# A Nanobody Interface on a DUF5678 Domain-Containing Protein

The target is a DUF5678 domain-containing protein from Acidobacteriota; the sequence shown may be one domain of it.

Target sequence: MASADVDRIIEEARRLPPDDKRRLREALDREEQAKVQPSDRAVDLSRELRWIEEHRSEYAGQWVAVRGDRLLSNGPNGKEVYEAARAAGDESPFVTRIEPTDDLPFGGW

Starting nanobody (VHH), with each chain numbered sequentially: QVQLQESGGGLVQAGGSLRLSCAASGSVSSNNIMGWYRQAPGKQREFVAISVRGQTSYAGSVKGRFTISRDNAKNTVYLQMNSLEPEDTAVYYCNVEVRFESYWGQGTQVTVSA

The two are predicted to dock like this:
């Protein structure tokens, strides 16, 4: 998020009624606590990863957004795949690339 | 851009252990997927282990023997491989996904002799 956007959000937050400021603070605190907590409740990715292995040839070379054993979106562009899954209602989908079969890895450079 | 450098591969007898390391240049956070894959000659590259958001997952063939860990302060992911078997022989690759881009190291050879 650009610095100018953050400053604008701060100004809007300052104008909230006290109860709404408290609600905002509590929501942000909950979000931060979730990030800090390495989870005893860690999301088990085995369902997503099993789906990916079972469908590797079908979606090779594509990005996929997956929840459990369901495909939410797929395609050659990871950002578009992510945004399509969010538009379908999944706030934090697991998005990853299915590597092409038989390709040799190439480092990012 | 992210550059990856693997190390720690080599020759080991069956039943032995190795620890692989992969150092990433650039900013990588716990929210970014870091993982290990491997490819044996004549076979498809296969998933080994992944770490994201403090969570880990493993391929069934390595579960209980391999452990992925990471040091976010050093931008480094590790793969501890115990109870190695000849079937674990492969080139092991580090992978990072950042901003919907996938980055790969050049690989490190692991050879397990009977």
């Amino acid at each position: 998020m650009a610095s100018a956007d953050v400053d604008r959000i701060i100004e809007e937050a300052r104008r909230l009624p006290p109860d709404d400021k408290r609600r905002l603070r509590e929501a942000l605190d909950r979000e931060e606590q979730a990030k800090v907590q390495p989870s005893d409740r860690a999301v088990d990715l085995s369902r997503e990863l099993r789906w990916i292995e079972e469908h590797r040839s079908e979606y090779a070379g594509q990005w996929v957004a997956v929840r459990g054993d369901r495909l939410l979106s797929n395609g050659p562009n990871g950002k578009e795949v992510y945004e399509a899954a969010r538009a379908a209602g999944d706030e934090s989908p697991f998005v990853t690339r299915i590597e092409p079969t038989d390709d040799l890895p190439f480092g990012g450079w | 851009q992210v550059q990856l450098q693997e190390s720690g591969g080599g020759l080991v007898q069956a039943g032995g252990s190795l620890r692989l390391s992969c150092a990433a240049s650039g900013s990588v956070s716990s929210n970014n997927i870091m993982g290990w894959y491997r490819q044996a000659p004549g076979k498809q590259r296969e998933f080994v282990a992944i770490s994201v958001r403090g969570q880990t997952s493993y391929a069934g063939s390595v579960k209980g023997r391999f452990t992925i860990s990471r040091d976010n302060a050093k931008n480094t992911v590790y793969l501890q491989m115990n109870s190695l078997e000849p079937e674990d022989t492969a080139v092991y690759y580090c992978n990072v996904e950042v901003r919907f881009e996938s980055y790969w190291g050049q690989g490190t050879q692991v050879t397990v002799s009977a």

All structures here are models, and every statement about binding rests on computed interface scores, not on experimental data.

1. The first candidate carries Ser57→Thr in CDR2 of the starting nanobody. It ranks level with the start, so the substitution is predicted to be harmless and the start remains the running best. Ser57 lightly touches Leu45, Ser46 and Leu49 of the target; Thr57 settles more firmly against Leu49 alone. The two side chains are both small and carry a hydroxyl, which probably explains why so little changes.

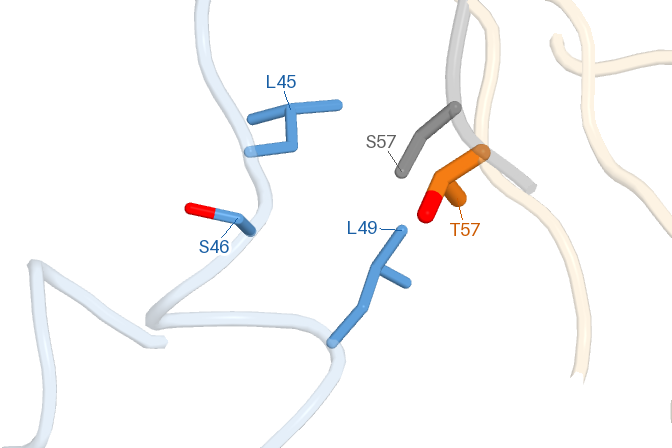
Ser57→Thr, with the old side chain in gray, the new one in orange, and target residues Leu45, Ser46 and Leu49 in blue. Here and below, any dashes link polar atoms that lie close in one sampled model; the description keeps to bonds found in a majority of the models.

2. The next candidate carries Phe100→Gln in CDR3. It ranks far lower than the running best and is not carried forward. In the start, Phe100 lies against target residues Trp63, Gly78, Lys79, Tyr82 and Val95. With Gln100 the model gives no reliable placement, so its contacts cannot be described. A likely reason for the drop is that a polar amide is a poor substitute for an aromatic ring in a site lined by Trp63 and Tyr82.

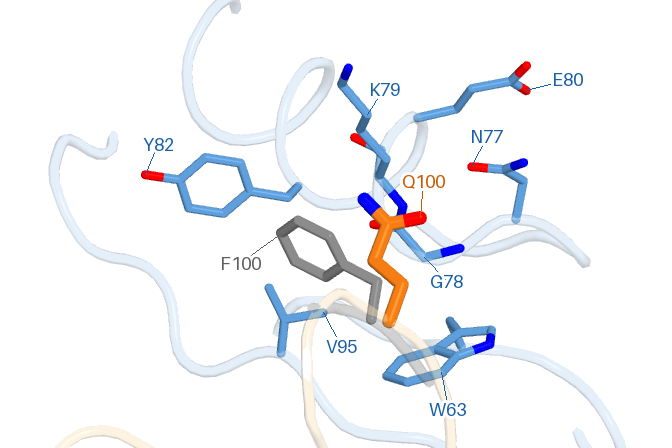
Phe100→Gln, laid onto the earlier pose, near target residues Trp63, Gly78, Lys79, Tyr82 and Val95.

3. This candidate carries Glu101→Trp, next door in CDR3. By the score it is greatly inferior to the running best, which stays as it was. Glu101 makes only slight contact with the target's Trp63, so little direct contact is at stake. The pose of the Trp101 variant is too uncertain to read, but a much larger side chain may simply not be accommodated here.

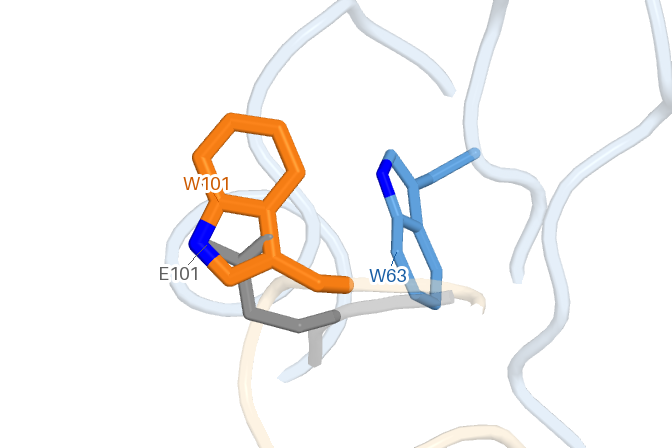
Glu101→Trp, laid onto the earlier pose, near target residue Trp63.

4. Here Phe100→Thr is made alone. The substitution is predicted to be very harmful, and the running best is kept. Phe100 again gives up its place against Trp63, Gly78, Lys79, Tyr82 and Val95 of the target, and the model cannot place Thr100 with confidence. Threonine is smaller than phenylalanine and has no ring, so it probably cannot cover the same surface.

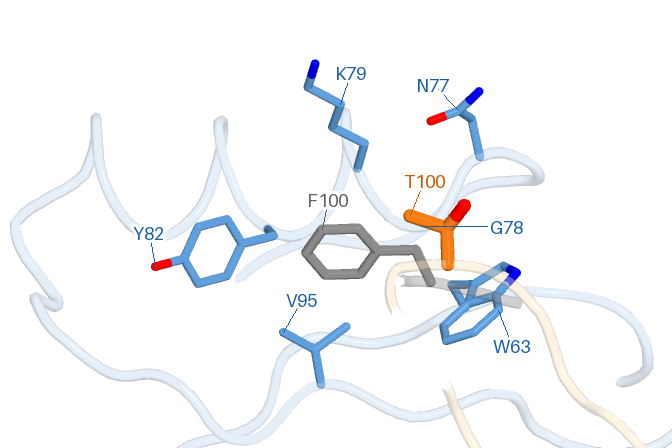
Phe100→Thr, laid onto the earlier pose, near target residues Trp63, Gly78, Lys79, Tyr82 and Val95.

5. Two CDR3 substitutions come together in this candidate: Phe100→Val and Glu101→Arg. It is expected to be a much weaker binder than the running best and is set aside. Val100 is nonpolar, as Phe100 is, but smaller and not aromatic; Arg101 reverses the charge of a residue that only grazes the target's Trp63. No dependable pose emerges, and the pair cannot be separated, though the loss of the ring is a plausible contributor.

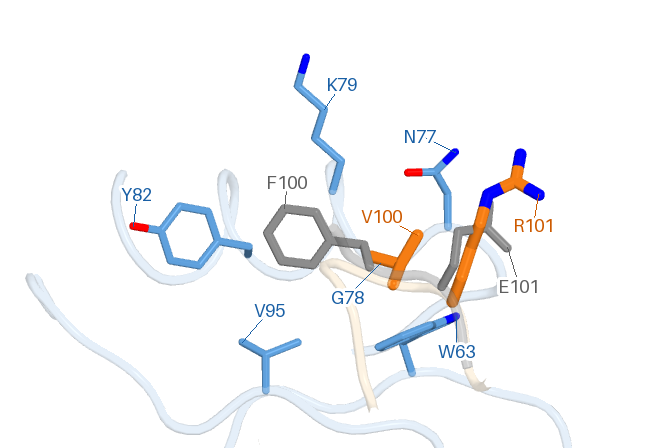
Phe100→Val and Glu101→Arg, laid onto the earlier pose, near target residues Trp63, Gly78, Lys79, Tyr82 and Val95.

6. This candidate combines Ile33→Leu in CDR1 with Ser57→Trp in CDR2. It ranks higher than the start and becomes the running best. Trp57 now lies against Leu49 and Arg50 of the target, where Ser57 made only light contact. Leu33 touches Phe94 and Thr96 lightly, whereas Ile33 rested squarely on Phe94. The pose also shifts: Val52 reaches Phe94, and Arg53 exchanges a hydrogen bond to Ser92 for one to the backbone of Pro93. The broad aromatic surface of Trp57 may help, but the pair was tested only together.

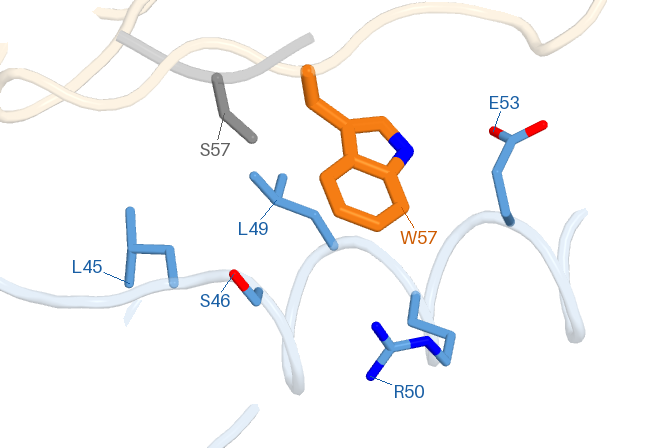
Ser57→Trp, near target residues Leu45, Ser46, Leu49, Arg50 and Glu53.

7. Three substitutions are made on the new running best: Ser30→Ala and Leu33→Thr in CDR1, and Arg53→Leu in CDR2. Together they are predicted to destabilize the complex, and the running best is retained. Position 30 has no steady target contact either way, and Thr33 keeps only a light touch on Phe94. Leu53 finds Val36 and Val43 of the target but gives up Arg53's hydrogen bond to the backbone of Pro93. That lost polar contact may matter, since a leucine side chain cannot form hydrogen bonds, but the three effects cannot be told apart.

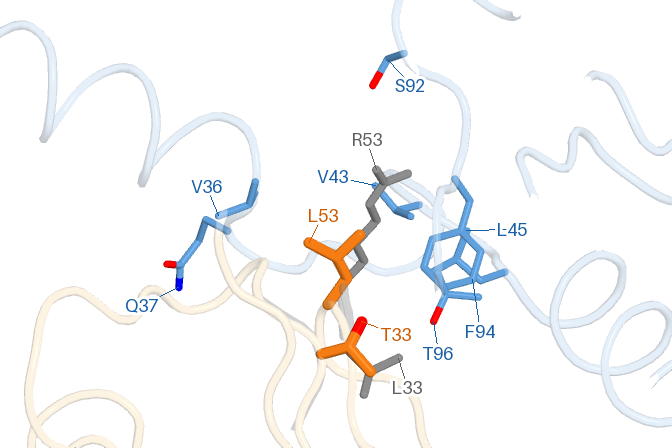
Arg53→Leu and Leu33→Thr, near target residues Val36, Val43, Leu45, Phe94 and Thr96.

8. The next candidate carries Ser29→Arg in CDR1, Gln55→Ser in CDR2 and Glu97→Gln in CDR3. It is superior by the score and becomes the running best. Arg29 forms a salt bridge with the target's Asp40, where Ser29 had no steady contact. Ser55 keeps a hydrogen bond to the backbone of Val43 and adds one to that of Leu45. Gln97 still bonds to Thr96 and the backbone of Arg97, and now also to Glu99. With the shifted pose, Ser30 and Arg53 bond to the backbones of Asp40 and Ser39. Better charge matching is a reasonable explanation: a positive charge meets Asp40, and a negative one leaves the neighbourhood of Glu99. No single substitution can be credited.

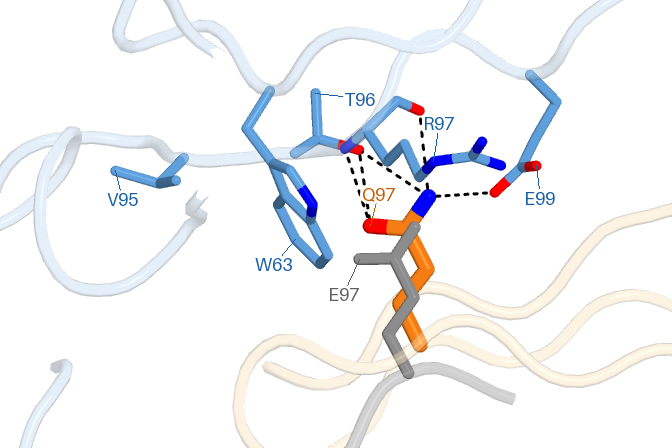
Glu97→Gln, near target residues Trp63, Val95, Thr96, Arg97 and Glu99.

9. This candidate carries Val52→Ile in CDR2, with Asn95→Ser and Ser102→His in CDR3. It ranks far lower, so the running best does not change. Ile52 contacts Leu45 as well as Phe94, and His102 keeps the hydrogen bond to Glu99 while reaching Trp63 and Arg97. Ser95, however, loses Asn95's contact with Glu99, and Gln97 lets go of Arg97. The shorter Ser95 may simply fall short of the target, but these mixed contacts do not fully explain so large a drop.

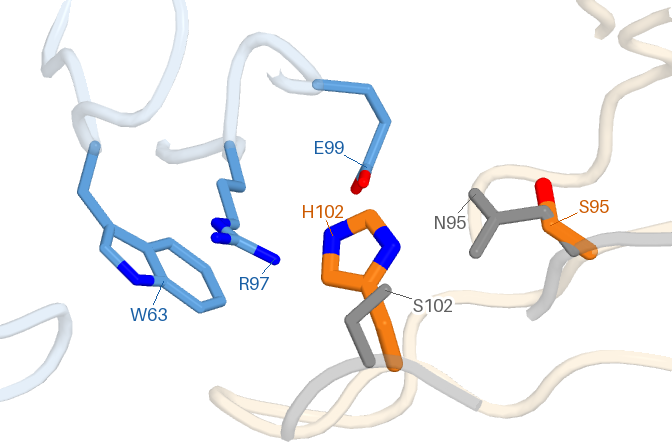
Ser102→His and Asn95→Ser, near target residues Trp63, Arg97 and Glu99.

10. Here Arg29→Tyr, Arg53→Tyr and Glu101→Asp are combined. The trio is predicted to be strongly harmful and is not adopted. Arg29 had a salt bridge with the target's Asp40; Tyr29 lies instead against the target's own Asp29 and Arg30. Arg53 had hydrogen bonds to the backbones of Ser39 and Arg41, and Tyr53 keeps only contacts with Val43 and Leu45. Asp101 touches Trp63 as slightly as Glu101 did. Tyrosine has no positive charge to offer Asp40, a likely part of the loss.

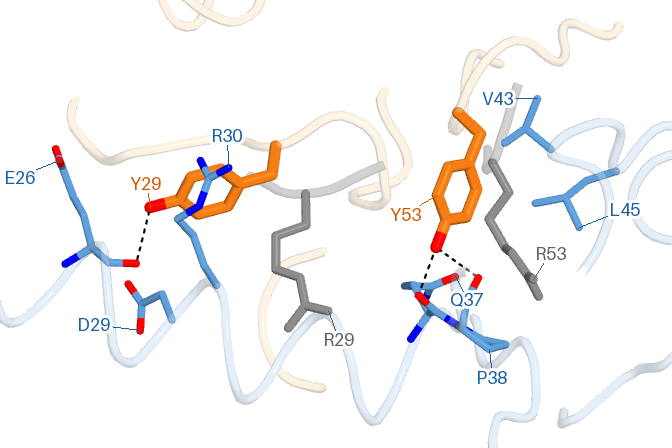
Arg53→Tyr and Arg29→Tyr, near target residues Asp29, Arg30, Val43 and Leu45.

11. This candidate brings together Arg53→Gln in CDR2 with Phe100→Ile and Ser102→Asn in CDR3. It is expected to be a far weaker binder, and the running best stands. At stake are Arg53's hydrogen bonds to the target's backbone, Phe100's broad contact around Trp63 and Tyr82, and Ser102's hydrogen bond to Glu99. None of the three new side chains can be placed reliably. Isoleucine is nonpolar but lacks an aromatic ring, which may be part of the problem; the shares remain unknown.

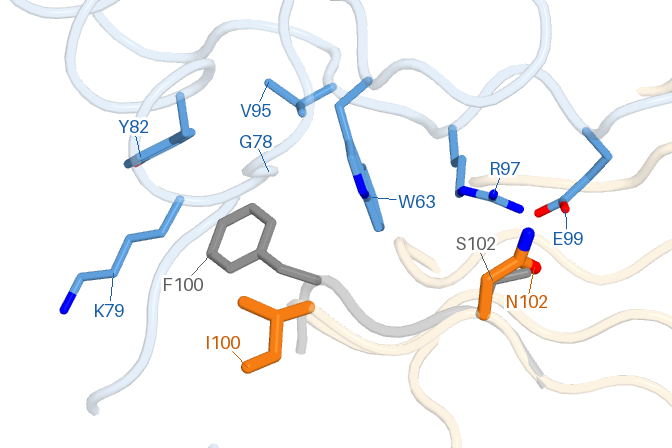
Phe100→Ile and Ser102→Asn, laid onto the earlier pose, near target residues Trp63, Gly78, Lys79, Tyr82 and Glu99.

12. A single substitution follows, Asn95→Gln in CDR3. By the score it is inferior, and Asn95 is kept. Locally the longer Gln95 looks favorable: it stays against the target's Glu99 and adds a hydrogen bond to it. Elsewhere, Arg29 loses its salt bridge with Asp40, and Ser30 its hydrogen bond to the backbone there. Those distant losses may outweigh the local gain, though the contacts do not show how one leads to the other.

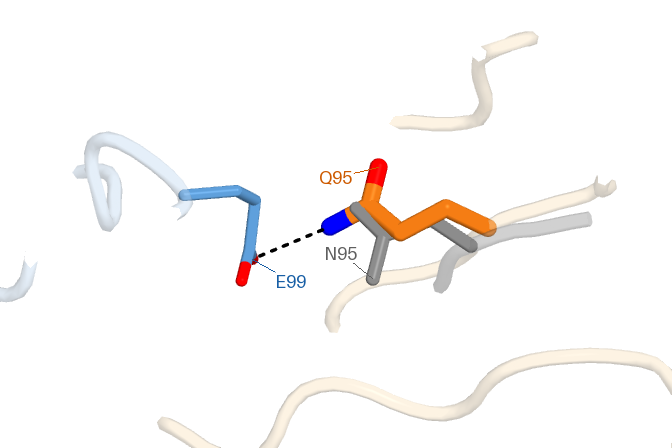
Asn95→Gln, near target residue Glu99.

13. The next candidate carries Trp57→Gly in CDR2. It ranks lower than the running best, which keeps Trp57. That side chain lies against Leu49, Arg50 and Glu53 on a target helix; Gly57 leaves only a faint contact with Leu49. The pose shifts, and Arg53 loses its contact with Ser39 and its hydrogen bond to the backbone of Arg41. Glycine has no side chain with which to cover the helix, the most direct explanation for the drop.

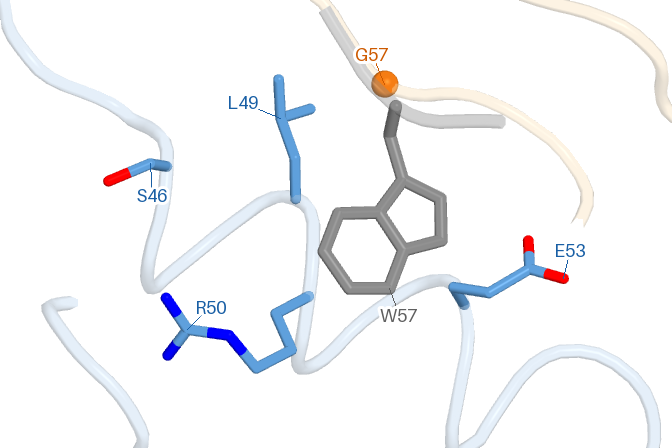
Trp57→Gly, near target residues Ser46, Leu49, Arg50 and Glu53.

14. Arg29→Lys and Arg53→Pro are tested together. They are predicted to destabilize the complex severely, and both arginines stay. Lys29 keeps the positive charge yet makes no steady contact with the target's Asp40. Pro53 only brushes Ala42 and Val43, and the hydrogen bonds of Arg53 to Ser39, Arg41 and Val43 vanish. A proline side chain has no polar group to replace them, which may account for part of the fall.

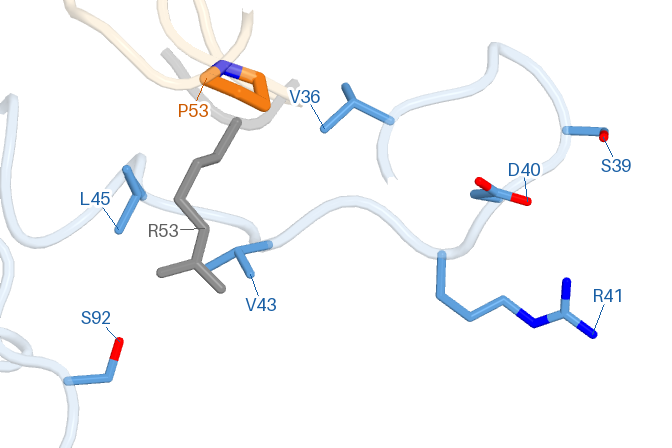
Arg53→Pro, near target residues Ser39, Asp40, Arg41, Val43 and Leu45.

15. In this candidate, CDR1 carries Ser30→Asp alone. It is expected to be a weaker binder, so Ser30 is retained. Ser30 donates no charge but holds a hydrogen bond to the backbone of the target's Asp40; Asp30 has no steady contact, and the neighbouring Arg29 loses its salt bridge with Asp40. Repulsion between two negative side chains, Asp30 and the target's Asp40, is a likely cause.

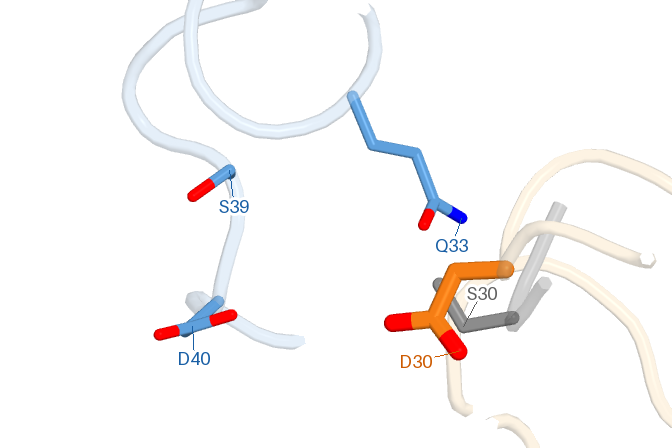
Ser30→Asp, near target residues Gln33, Ser39 and Asp40.

16. The next candidate carries Thr56→Ser in CDR2. It ranks lower, and the running best keeps Thr56. Both side chains make the same slight contact with the target's Leu49, and Tyr93 even gains a contact with Pro105. The contacts do not explain the result.

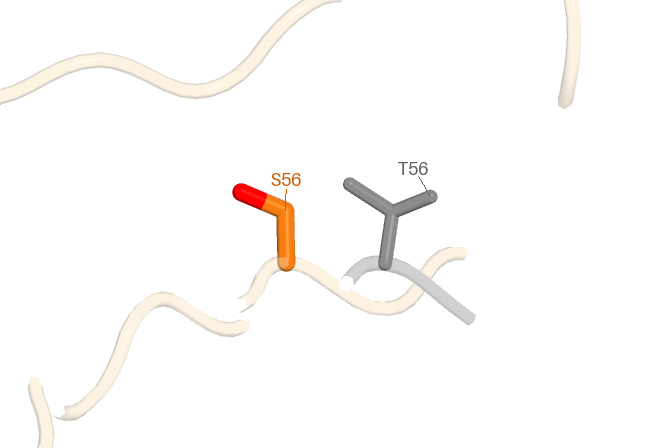
Thr56→Ser, with no target residue close enough to be drawn.

17. Three substitutions are combined here: Arg29→Ser and Leu33→Ile in CDR1, and Trp57→Glu in CDR2. The candidate is greatly inferior by the score and is not carried forward. Ser29 has no steady contact in place of the salt bridge with Asp40, and Ile33 touches Thr96 as lightly as Leu33 did. Glu57 still rests on Leu49 but no longer on Arg50 or Glu53. Losing both the positive charge at 29 and the aromatic surface at 57 plausibly contributes, in unknown proportions.

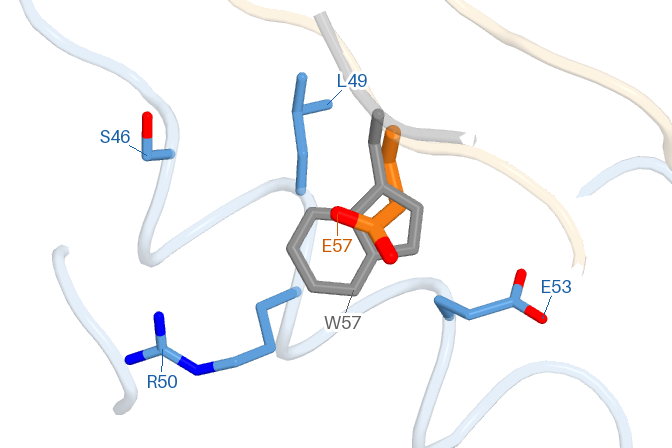
Trp57→Glu, near target residues Ser46, Leu49, Arg50 and Glu53.

18. This candidate carries Leu33→Val in CDR1. The substitution is predicted to be helpful, and the candidate becomes the running best. Leu33 only grazed the target's Thr96, whereas Val33 sits firmly against Phe94, and Ile50 gains contact with Leu49. A compact, nonpolar side chain appears to suit this spot beside an aromatic residue.

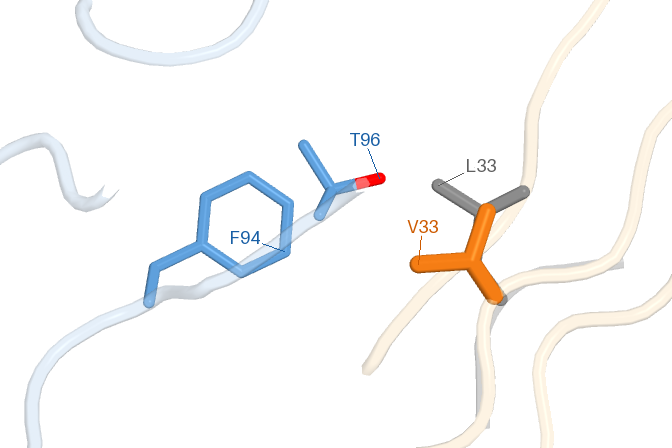
Leu33→Val, near target residues Phe94 and Thr96.

The overall best is this last candidate, which ranks far higher than the start. It differs by Ser29→Arg, Ile33→Val, Gln55→Ser, Ser57→Trp and Glu97→Gln.

Overall best sequence: QVQLQESGGGLVQAGGSLRLSCAASGSVRSNNVMGWYRQAPGKQREFVAISVRGSTWYAGSVKGRFTISRDNAKNTVYLQMNSLEPEDTAVYYCNVQVRFESYWGQGTQVTVSA

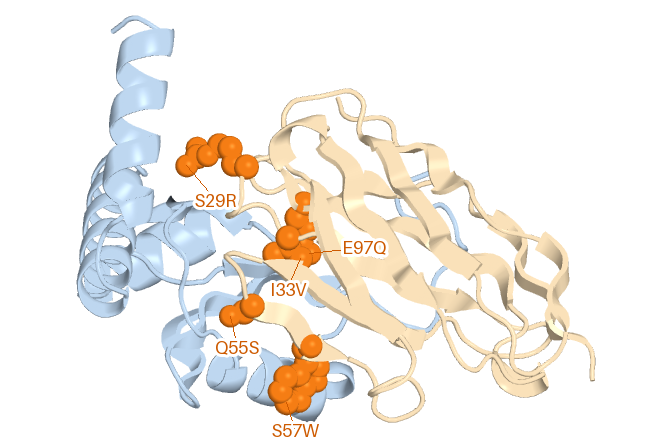
The whole complex, with the target in pale blue, the nanobody in pale orange, and the side chains that differ from the start as orange spheres.

What this target wants, as far as the predictions show, begins with an aromatic anchor at binder position 100. Phe100 covers Trp63, Gly78, Lys79 and Tyr82, and Gln or Thr alone costs a great deal there; Val and Ile also appear only in candidates that fall far behind. Position 57 favors Trp against Leu49, Arg50 and Glu53: Gly is worse on its own, and Thr offers nothing over the original Ser. Position 33 favors a compact nonpolar residue, with Val predicted to be better than Leu beside Phe94.

Around Asp40, the predictions favor a positive charge at position 29 and a small, uncharged Ser at position 30, where Asp is harmful. Arg29 and Arg53 make extensive polar contacts, and every candidate that replaces either one ranks lower, but always with other substitutions present, so their individual worth is unproven. The same doubt covers Ser55 and Gln97, which arrived together with Arg29.

Near Glu99, neutral polar residues fit well: Asn95, Gln97 and Ser102 all contact it. Lengthening Asn95 to Gln is unfavorable despite an added hydrogen bond, so a local gain is no guarantee. The predictions also advise against Trp at position 101 and against trimming Thr56 to Ser, though the contacts leave the latter unexplained. Above all, they favor keeping the aromatic surfaces at 100 and 57, and keeping negative charge away from Asp40.